# Reading a minibinder interface, side chain by side chain

Our target is a DUF4259 domain-containing protein from Burkholderia.

Target sequence: MGAWGFEPWGNDESVSWFAKFIKSCNLTMVKDSFDNFNEADEVKYEQIRAACYILQFLAKPYIWQQDEKNGDAKKLLERGVEILGNMINPPNSKWTFLEMWDSEDGIIGSVESQIFELKKCLSEWKA

Starting minibinder: NRRERLKKFMEKIDKIFKEYSKKFDAVLNADGELSDEEKNELAQKLLKAALKKVKKVSEEMEKQ

Folding the sequences together gives this model.
């Protein structure tokens, strides 16, 4: 895995995801990334981290409806918190995110920061 | 090199989103000063401005 930083954009997989997203600004791509997530596919971990980075800025009241009618930002935020949480607290041995990063404290802290930002977004939505 | 260019590109994008996020939070938390309709209008304006900056940075990246 080509990585140079612990940020959600500090690796080749997430940057490739961002390059595609920015060309279209297509929020369906975010939803599709969650729908296609599979913990057995290590590429999917960094794709989800990239999608969650976008969510922290765009899955907000007044904003999310711009590009997608009837989108459910709360469900995506909840799913992101769940997946990111399982990455750093694996429920079983199929979750290999920590092994991929050699359990470095830097990556754990980065994921924890992403979880915090998604939970902040959740608190901004009513009910 | 290509990796260095992509890193600088994403650093610029991150800065744009963080600036947008700070302004958006101020709008969201303007309790008693802005109606929901006014918050919606300002939030959409902020997002449009941020996406315009992102598009410009993306176009500059593609021109090299």
């Amino acid at each position: 895995m080509g990585a140079w930083g612990f940020e959600p954009w500090g690796n080749d997989e997430s940057v490739s995801w961002f390059a595609k997203f920015i060309k279209s600004c297509n929020l369906t791509m975010v939803k599709d990334s969650f729908d296609n997530f599979n913990e057995a596919d290590e590429v999917k971990y960094e794709q989800i981290r990239a999608a969650c980075y976008i969510l922290q800025f765009l899955a907000k009241p007044y904003i999310w409806q711009q590009d997608e009618k009837n989108g459910d930002a709360k469900k995506l935020l909840e799913r992101g918190v769940e997946i990111l949480g399982n990455m750093i607290n694996p429920p079983n041995s199929k979750w290999t995110f920590l092994e991929m990063w050699d359990s470095e404290d830097g990556i754990i802290g980065s994921v924890e920061s992403q979880i915090f930002e998604l939970k902040k977004c959740l608190s901004e939505w009513k009910a | 090199n290509r990796r260095e260019r992509l890193k600088k590109f994403m650093e610029k994008i991150d800065k744009i989103f963080k600036e947008y996020s700070k302004k958006f939070d101020a709008v969201l938390n303007a309790d008693g000063e802005l109606s929901d309709e006014e918050k919606n209008e300002l939030a959409q304006k902020l997002l449009k401005a941020a996406l315009k900056k992102v598009k410009k940075v993306s176009e500059e990246m593609e021109k090299q």

Every structure and every verdict on binding here came from computation, not from experiment.

## Step 1: Asn40→Tyr + Ser58→Leu

We began with two substitutions on the binder's second helix. Asn40 lay against target Tyr62, while Ser58 only grazed target Ile22.

The pair was predicted to be advantageous and became the current lead. Tyr40 reached target Tyr62 and Gln65, and the new leucine settled against target Ala19 and Ile22. Larger side chains probably covered more nonpolar surface, though we could not divide the credit between them.

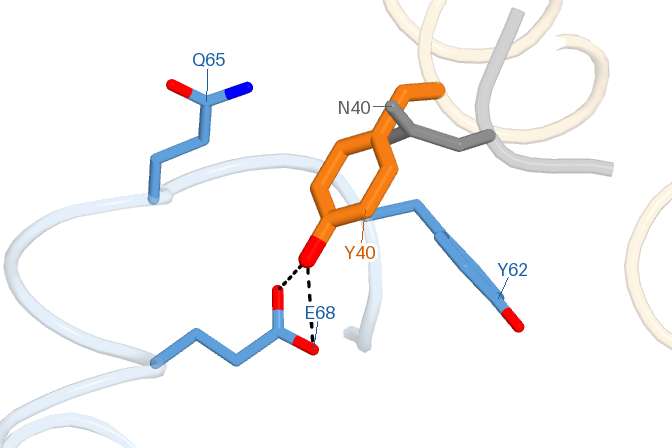
Asn40→Tyr beside target Tyr62, Gln65 and Glu68, with the old side chain gray, the new one orange and target residues blue. The close-ups each come from a single predicted structure, whose polar contacts are dashed; the text follows the consensus of the predictions, so the two can differ.

## Step 2: Leu28→Arg

On the binder's first helix, Leu28 touched target Pro61, Tyr62 and Glu124.

With arginine there, predicted binding was stronger, and this became the current lead. Arg28 still leaned on Pro61 and Glu124, but now also formed a salt bridge with that glutamate. Arginine likely suited the spot because it offers both a hydrocarbon stem for packing and a positive tip.

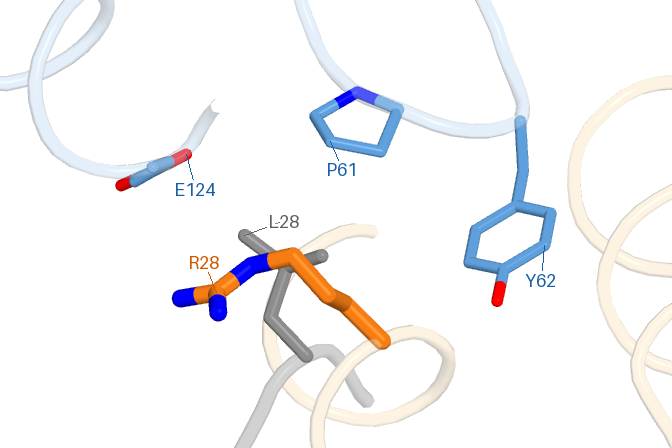
Leu28→Arg with target Pro61, Tyr62 and Glu124.

## Step 3: Val54→Trp

Next, tryptophan replaced Val54, which sat on the binder's second helix against target Ile22.

The substitution was predicted to be severely damaging, and no reliable bound arrangement emerged. A plausible reading is that the bulky rings could not fit where valine had.

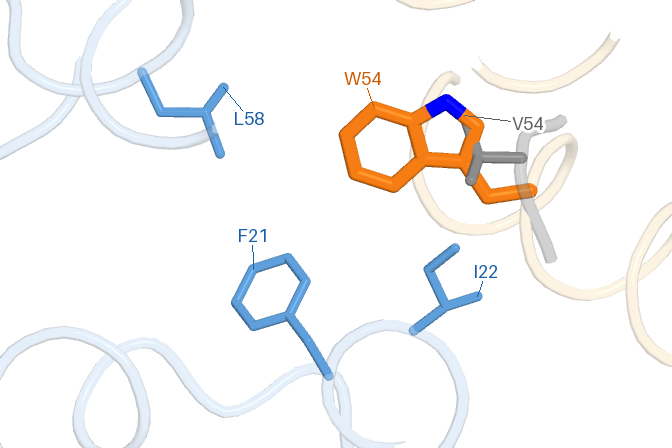
Val54→Trp near target Phe21, Ile22 and Leu58.

## Step 4: Ala50→Leu

One helical turn earlier, binder Ala50 made no lasting contact with the target.

Leucine was predicted to be advantageous, and we carried it forward in the current lead. It only brushed target Leu58, while binder Arg28 shifted its packing from target Glu124 toward Lys60. So light a touch hardly explained the gain; leucine may have filled space beside the interface or steadied the helices.

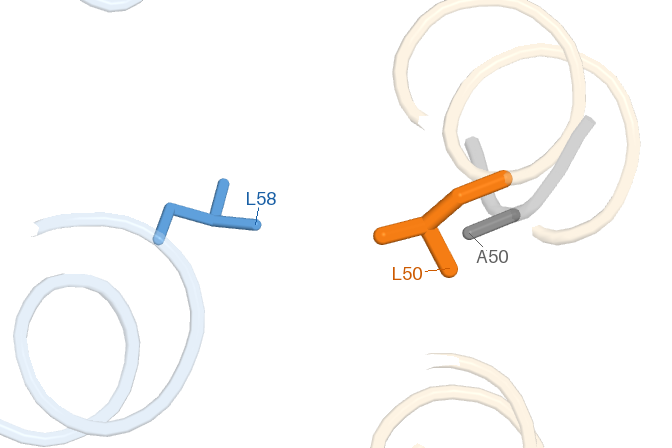
Ala50→Leu with target Leu58.

## Step 5: Arg28→Glu

Here the charge at binder position 28 was reversed. Arg28 had rested against target Lys60, Pro61 and Tyr62 and paired with Glu124.

Predicted binding became much weaker. Glu28 held no stable contact with the target, despite the positive Lys60 nearby. Having now seen leucine, arginine and glutamate here, we could infer that the site favored packing combined with a charge complementary to Glu124.

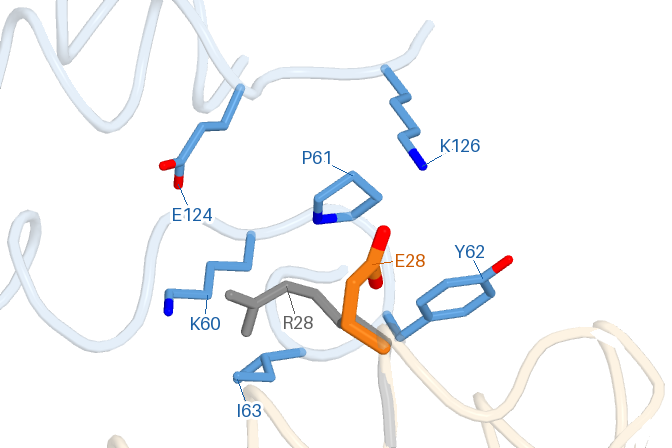
Arg28→Glu among target Lys60, Pro61, Tyr62 and Glu124.

## Step 6: Leu6→Arg

Near the beginning of the binder's first helix, Leu6 lay against target Trp4.

Arginine in its place was predicted to be damaging. Yet it kept the Trp4 contact and added a salt bridge to target Asp12. Farther away, binder Gln44 lost hydrogen bonds to target Gln65 and the Tyr62 backbone. Perhaps the new charge pair, competing with water, could not repay a subtle shift of the whole binder.

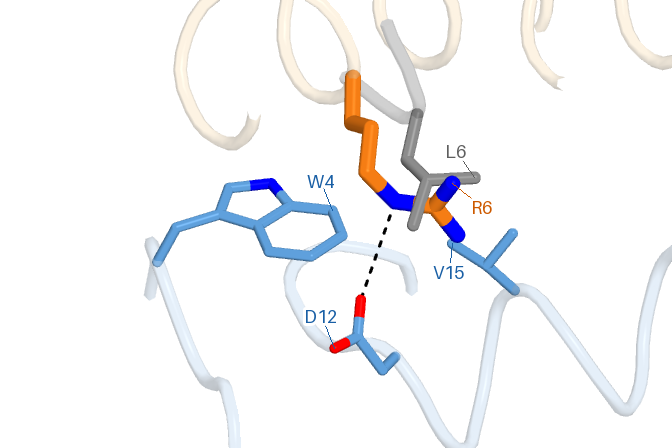
Leu6→Arg beside target Trp4, Asp12 and Val15.

## Step 7: Leu6→Arg + Leu42→Val

The same replacement of binder Leu6, the neighbor of target Trp4, now came with a substitution at Leu42, a second-helix residue with no consistent target contact.

Again, predicted binding was weaker than for the current lead. Arg6 paired with target Asp12, Val42 stayed out of the interface, and binder Gln44 lost its hydrogen bonds to the target backbone. The resemblance to step 6 pointed to arginine as the likely cause.

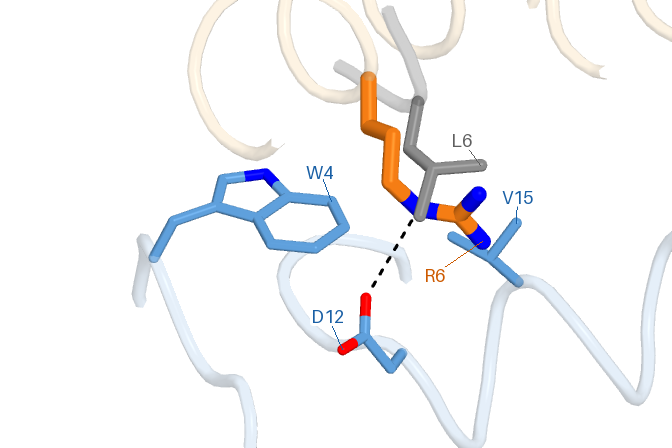
Leu6→Arg, one of this step's substitutions, with target Trp4, Asp12 and Val15.

## Step 8: Val54→Ala

We returned to binder Val54, against target Ile22, this time with a smaller side chain.

Trimming it was predicted to be damaging. Ala54 still reached Ile22, but binder Phe17 lost touch with target Tyr53. Alanine may have left the packing looser, suggesting that valine was a better fit in the current lead than either size extreme.

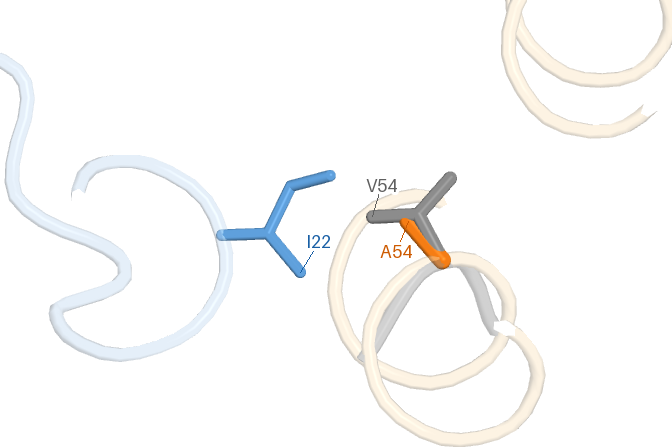
Val54→Ala against target Ile22.

## Step 9: Asp25→Asn

Asp25, on the binder's first helix, formed a salt bridge with target Lys60. Asparagine has nearly the same shape without the charge.

Predicted binding was far weaker. Asn25 managed a hydrogen bond to Lys60, but binder Arg28 slipped off that lysine and binder Gln44 let go of the target backbone. The negative charge probably helped organize this region, where the binder's arginine and the target's lysine lay close together.

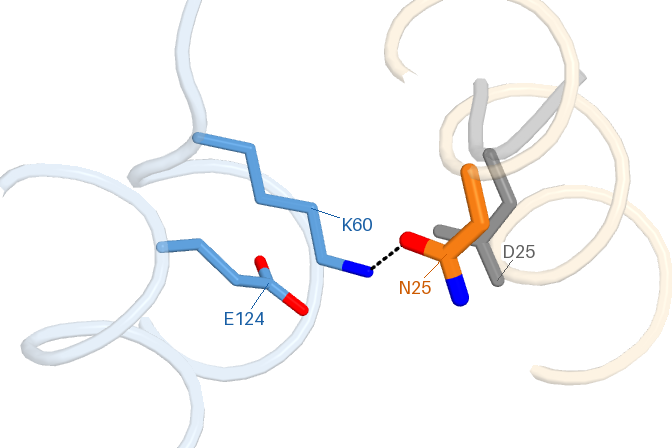
Asp25→Asn with target Lys60 and Glu124.

## Step 10: Leu42→Val + Val54→Ala

Both substitutions shortened side chains on the binder's second helix: Leu42, outside the interface, and Val54, against target Ile22.

The combination was predicted to be tolerated, with no clear change, so the current lead stayed. Ala54 kept its Ile22 contact, while binder Phe9 picked up target Val15 and binder Phe17 traded target Tyr53 for Leu58. Repacking may have offset the cost of alanine, but the contacts did not show how Val42 would contribute.

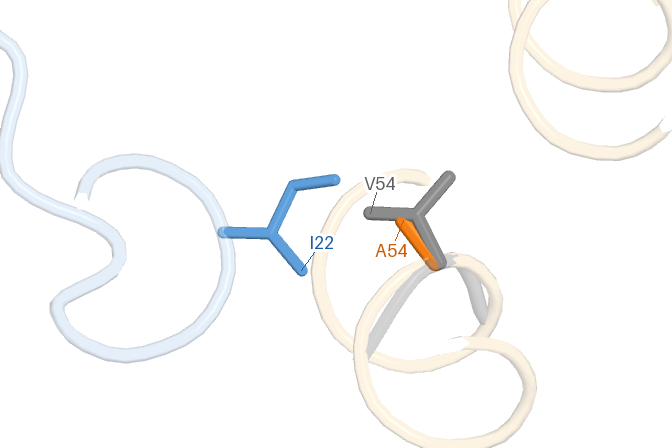
Val54→Ala, from this pair of substitutions, beside target Ile22.

## Step 11: Leu6→Lys

Now lysine took the place of binder Leu6, next to target Trp4.

The result was weaker predicted binding. Like arginine, Lys6 touched Trp4 and bridged to target Asp12, and again binder Gln44 lost hydrogen bonds to target Tyr62 and Gln65. Both positive side chains told the same story: a new salt bridge apparently did not make up for losses elsewhere.

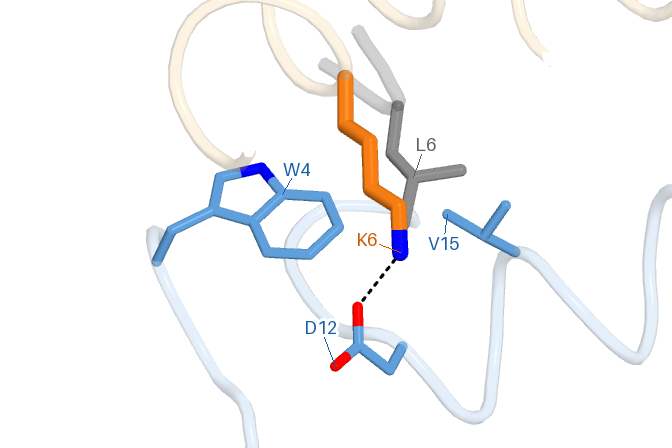
Leu6→Lys near target Trp4, Asp12 and Val15.

## Step 12: Leu6→Met + Leu47→Met

Two binder leucines became methionines. Leu6 had touched target Trp4, and Leu47, on the second helix, had nestled against target Leu58 and Ile63.

Together they were predicted to be strongly damaging. Met6 reached both Trp4 and target Val15, but Met47 kept only Ile63, and binder Arg28 drew away from target Lys60 and Pro61. Flexible methionines may have held the interface less firmly than branched leucines, although neither was tested alone.

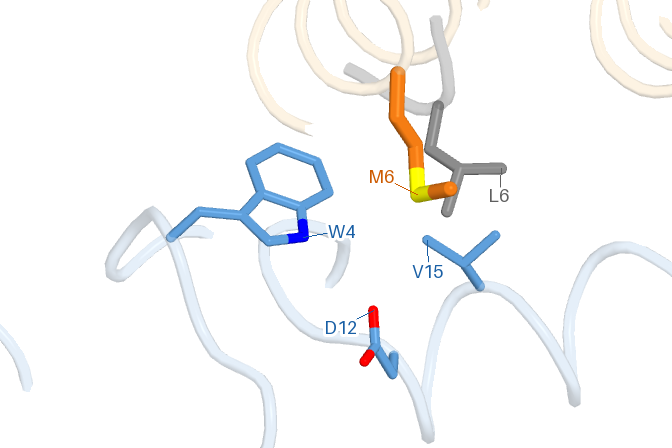
Leu6→Met, one of the two substitutions, with target Trp4, Asp12 and Val15.

## Step 13: Leu51→Phe

Leu51, on the binder's second helix, contacted target Phe21 and Cys25.

Phenylalanine was predicted to be tolerated, performing about as well as the current lead without replacing it. The ring kept both neighbors and also reached target Leu58. This nonpolar patch seemed to have room for a larger side chain without rewarding it.

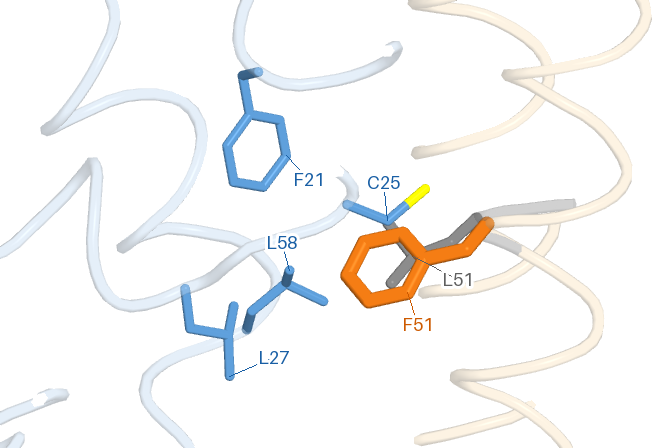
Leu51→Phe among target Phe21, Cys25, Leu27 and Leu58.

## Step 14: Leu47→Val + Val54→Ala

Binder Leu47, against target Leu58 and Ile63, was shortened along with binder Val54, against target Ile22.

Predicted binding was essentially unchanged, and the current lead remained. Val47 only skimmed Ile63, Ala54 retained Ile22, and binder Leu6 and Phe9 gained contact with target Val15. Notice that binder Asp25 also lost its salt bridge to target Lys60, so that bridge alone was unlikely to explain step 9. The new packing may have compensated, but the contacts left this uncertain.

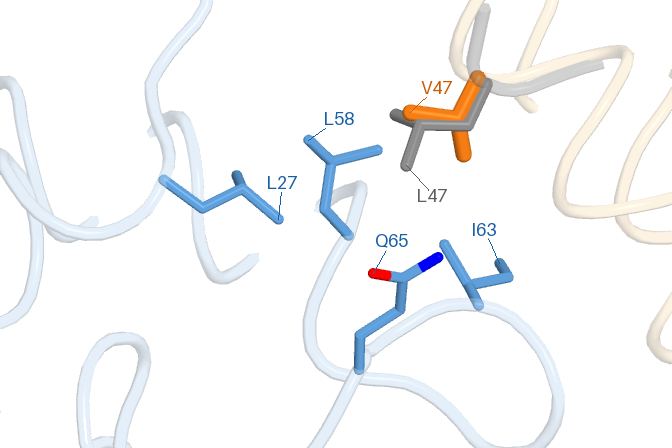
Leu47→Val, from this pair, near target Leu27, Leu58, Ile63 and Gln65.

## Step 15: Met61→Tyr

Near the end of the binder's second helix, Met61 had no persistent target contact.

Tyrosine was predicted to be tolerated, making no real difference, and was not carried forward. It too stayed clear of the target, which probably explained the indifference.

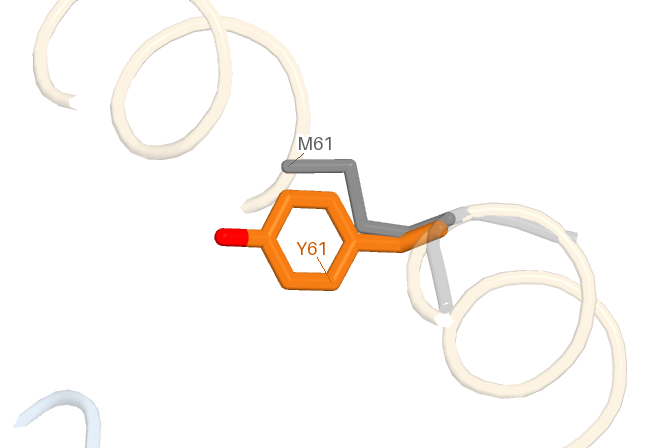
Met61→Tyr, with no target residue close enough to be drawn.

## Step 16: Arg3→Lys + Leu58→Val

These substitutions sat near opposite ends of the binder's sequence. Arg3 lay on target Trp4, hydrogen-bonded to the Ala3 backbone and paired with Asp12. Binder Leu58 covered target Ala19, Ile22 and Lys23.

Conservative as they looked, they were predicted to be severely damaging, leaving no dependable model of the complex. Lysine lacks arginine's flat, hydrogen-bonding head, and valine is shorter and less comfortable in a helix than leucine. Either or both could have been responsible.

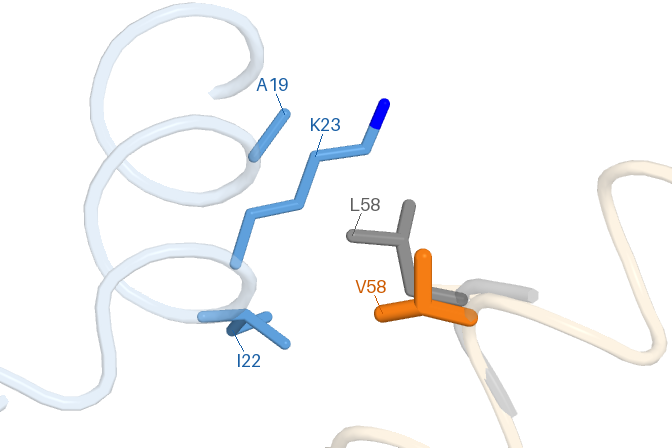
Leu58→Val, one of this step's substitutions, with target Ala19, Ile22 and Lys23.

## Step 17: Met10→Ala

Met10 extended from the binder's first helix to target Trp9, Val15 and Phe18.

With alanine, predicted binding was far weaker, and the binder could not be placed with confidence. A lone methyl group presumably could not span this hydrophobic cluster, suggesting that methionine served as an anchor.

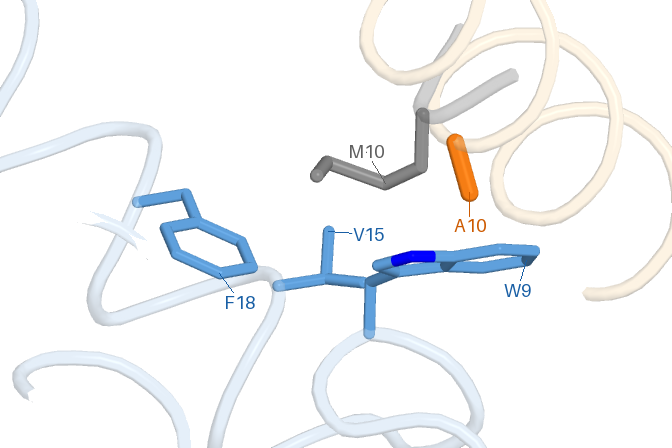
Met10→Ala beside target Trp9, Val15 and Phe18.

## Step 18: Lys18→Arg + Leu51→Asp

Lys18, on the binder's first helix, leaned on target Phe57. Binder Leu51 met target Phe21 and Cys25.

This pairing was predicted to be highly damaging. Arg18 preserved the Phe57 contact, whereas Asp51 lost Phe21 and only glanced off target Ile22 and Cys25. Binder contacts with target Trp4, Tyr53 and Leu58 were lost too. A negative charge in a nonpolar patch was the likelier culprit, though it was never tested separately.

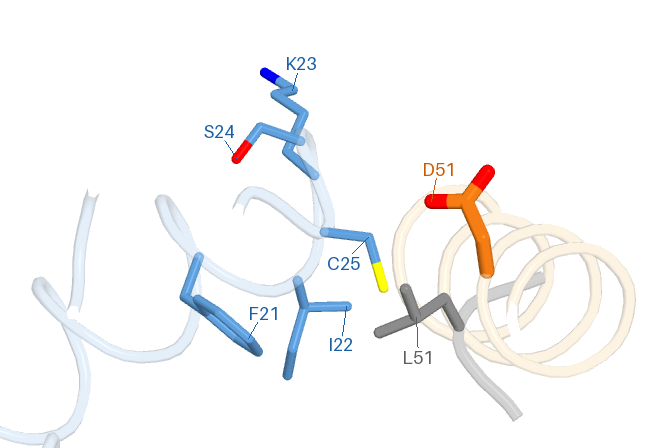
Leu51→Asp, from this pair, near target Phe21, Ile22 and Cys25.

## Step 19: Tyr40→Leu

Binder Tyr40, introduced in step 1, rested against target Tyr62.

Leucine brought much weaker predicted binding, with no trustworthy bound structure. Since the starting asparagine had also touched Tyr62, an aromatic ring was not essential for docking. Tyrosine may have suited this loop by combining a flat surface with a polar group, a combination leucine lacks.

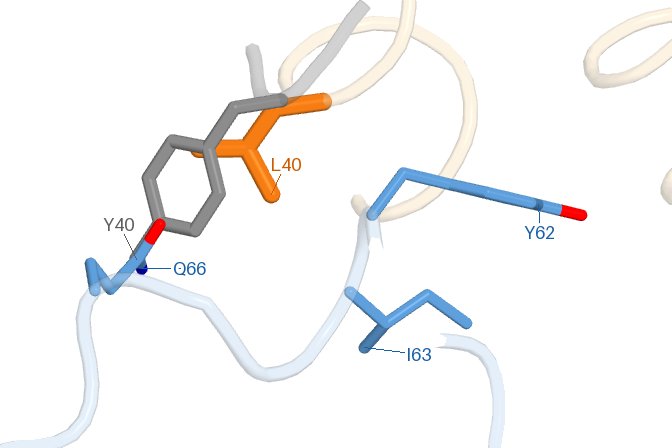
Tyr40→Leu with target Tyr62, Ile63 and Gln66.

## What the predictions favored

The best design was the lead from step 4, carrying Leu28→Arg + Asn40→Tyr + Ala50→Leu + Ser58→Leu. Its modelled interface was confident, and its predicted binding was far stronger than that of the starting design.

Final sequence: NRRERLKKFMEKIDKIFKEYSKKFDAVRNADGELSDEEKYELAQKLLKALLKKVKKVLEEMEKQ

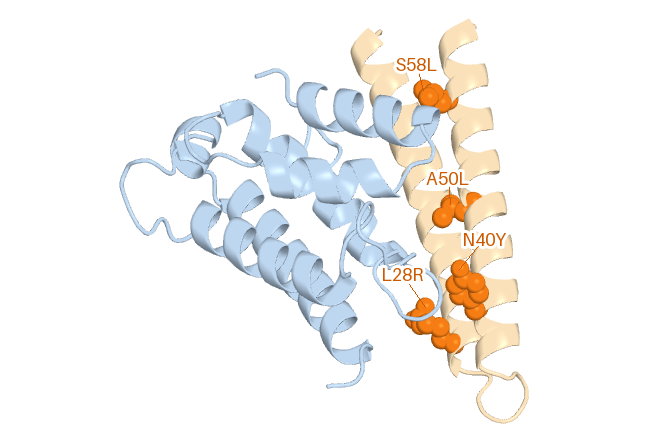
The final complex, with the target pale blue, the binder pale orange and side chains that differ from the start shown as orange spheres.

So what did this target want? The predictions favored well-fitted hydrophobic side chains along its nonpolar face: binder Met10 against target Trp9, Val15 and Phe18, Leu6 against Trp4, and leucine or phenylalanine at binder position 51 against Phe21 and Cys25. Binder Val54 and Leu58 covered target Ile22, and Leu50 helped with little direct contact. Binder Phe17 and Phe24, never varied, lay against target Phe57 and Ile63, respectively.

Around the target's Lys60–Gln65 loop, the predictions favored specific polar chemistry: negative Asp25, positive Arg28 reaching to target Glu124, and Tyr40 against target Tyr62. Hydrogen bonds from binder Gln44 to this loop were often lost in designs with weaker predicted binding. Binder Arg3, paired with target Asp12, looked worth keeping, although it was changed only alongside another residue.

The predictions argued against tryptophan at binder position 54, alanine at 10, leucine at 40, asparagine at 25, glutamate at 28 and probably a charge at 51. They also disfavored a positive side chain at position 6, even though it made a salt bridge: an added contact had to be weighed against what the rest of the interface gave up.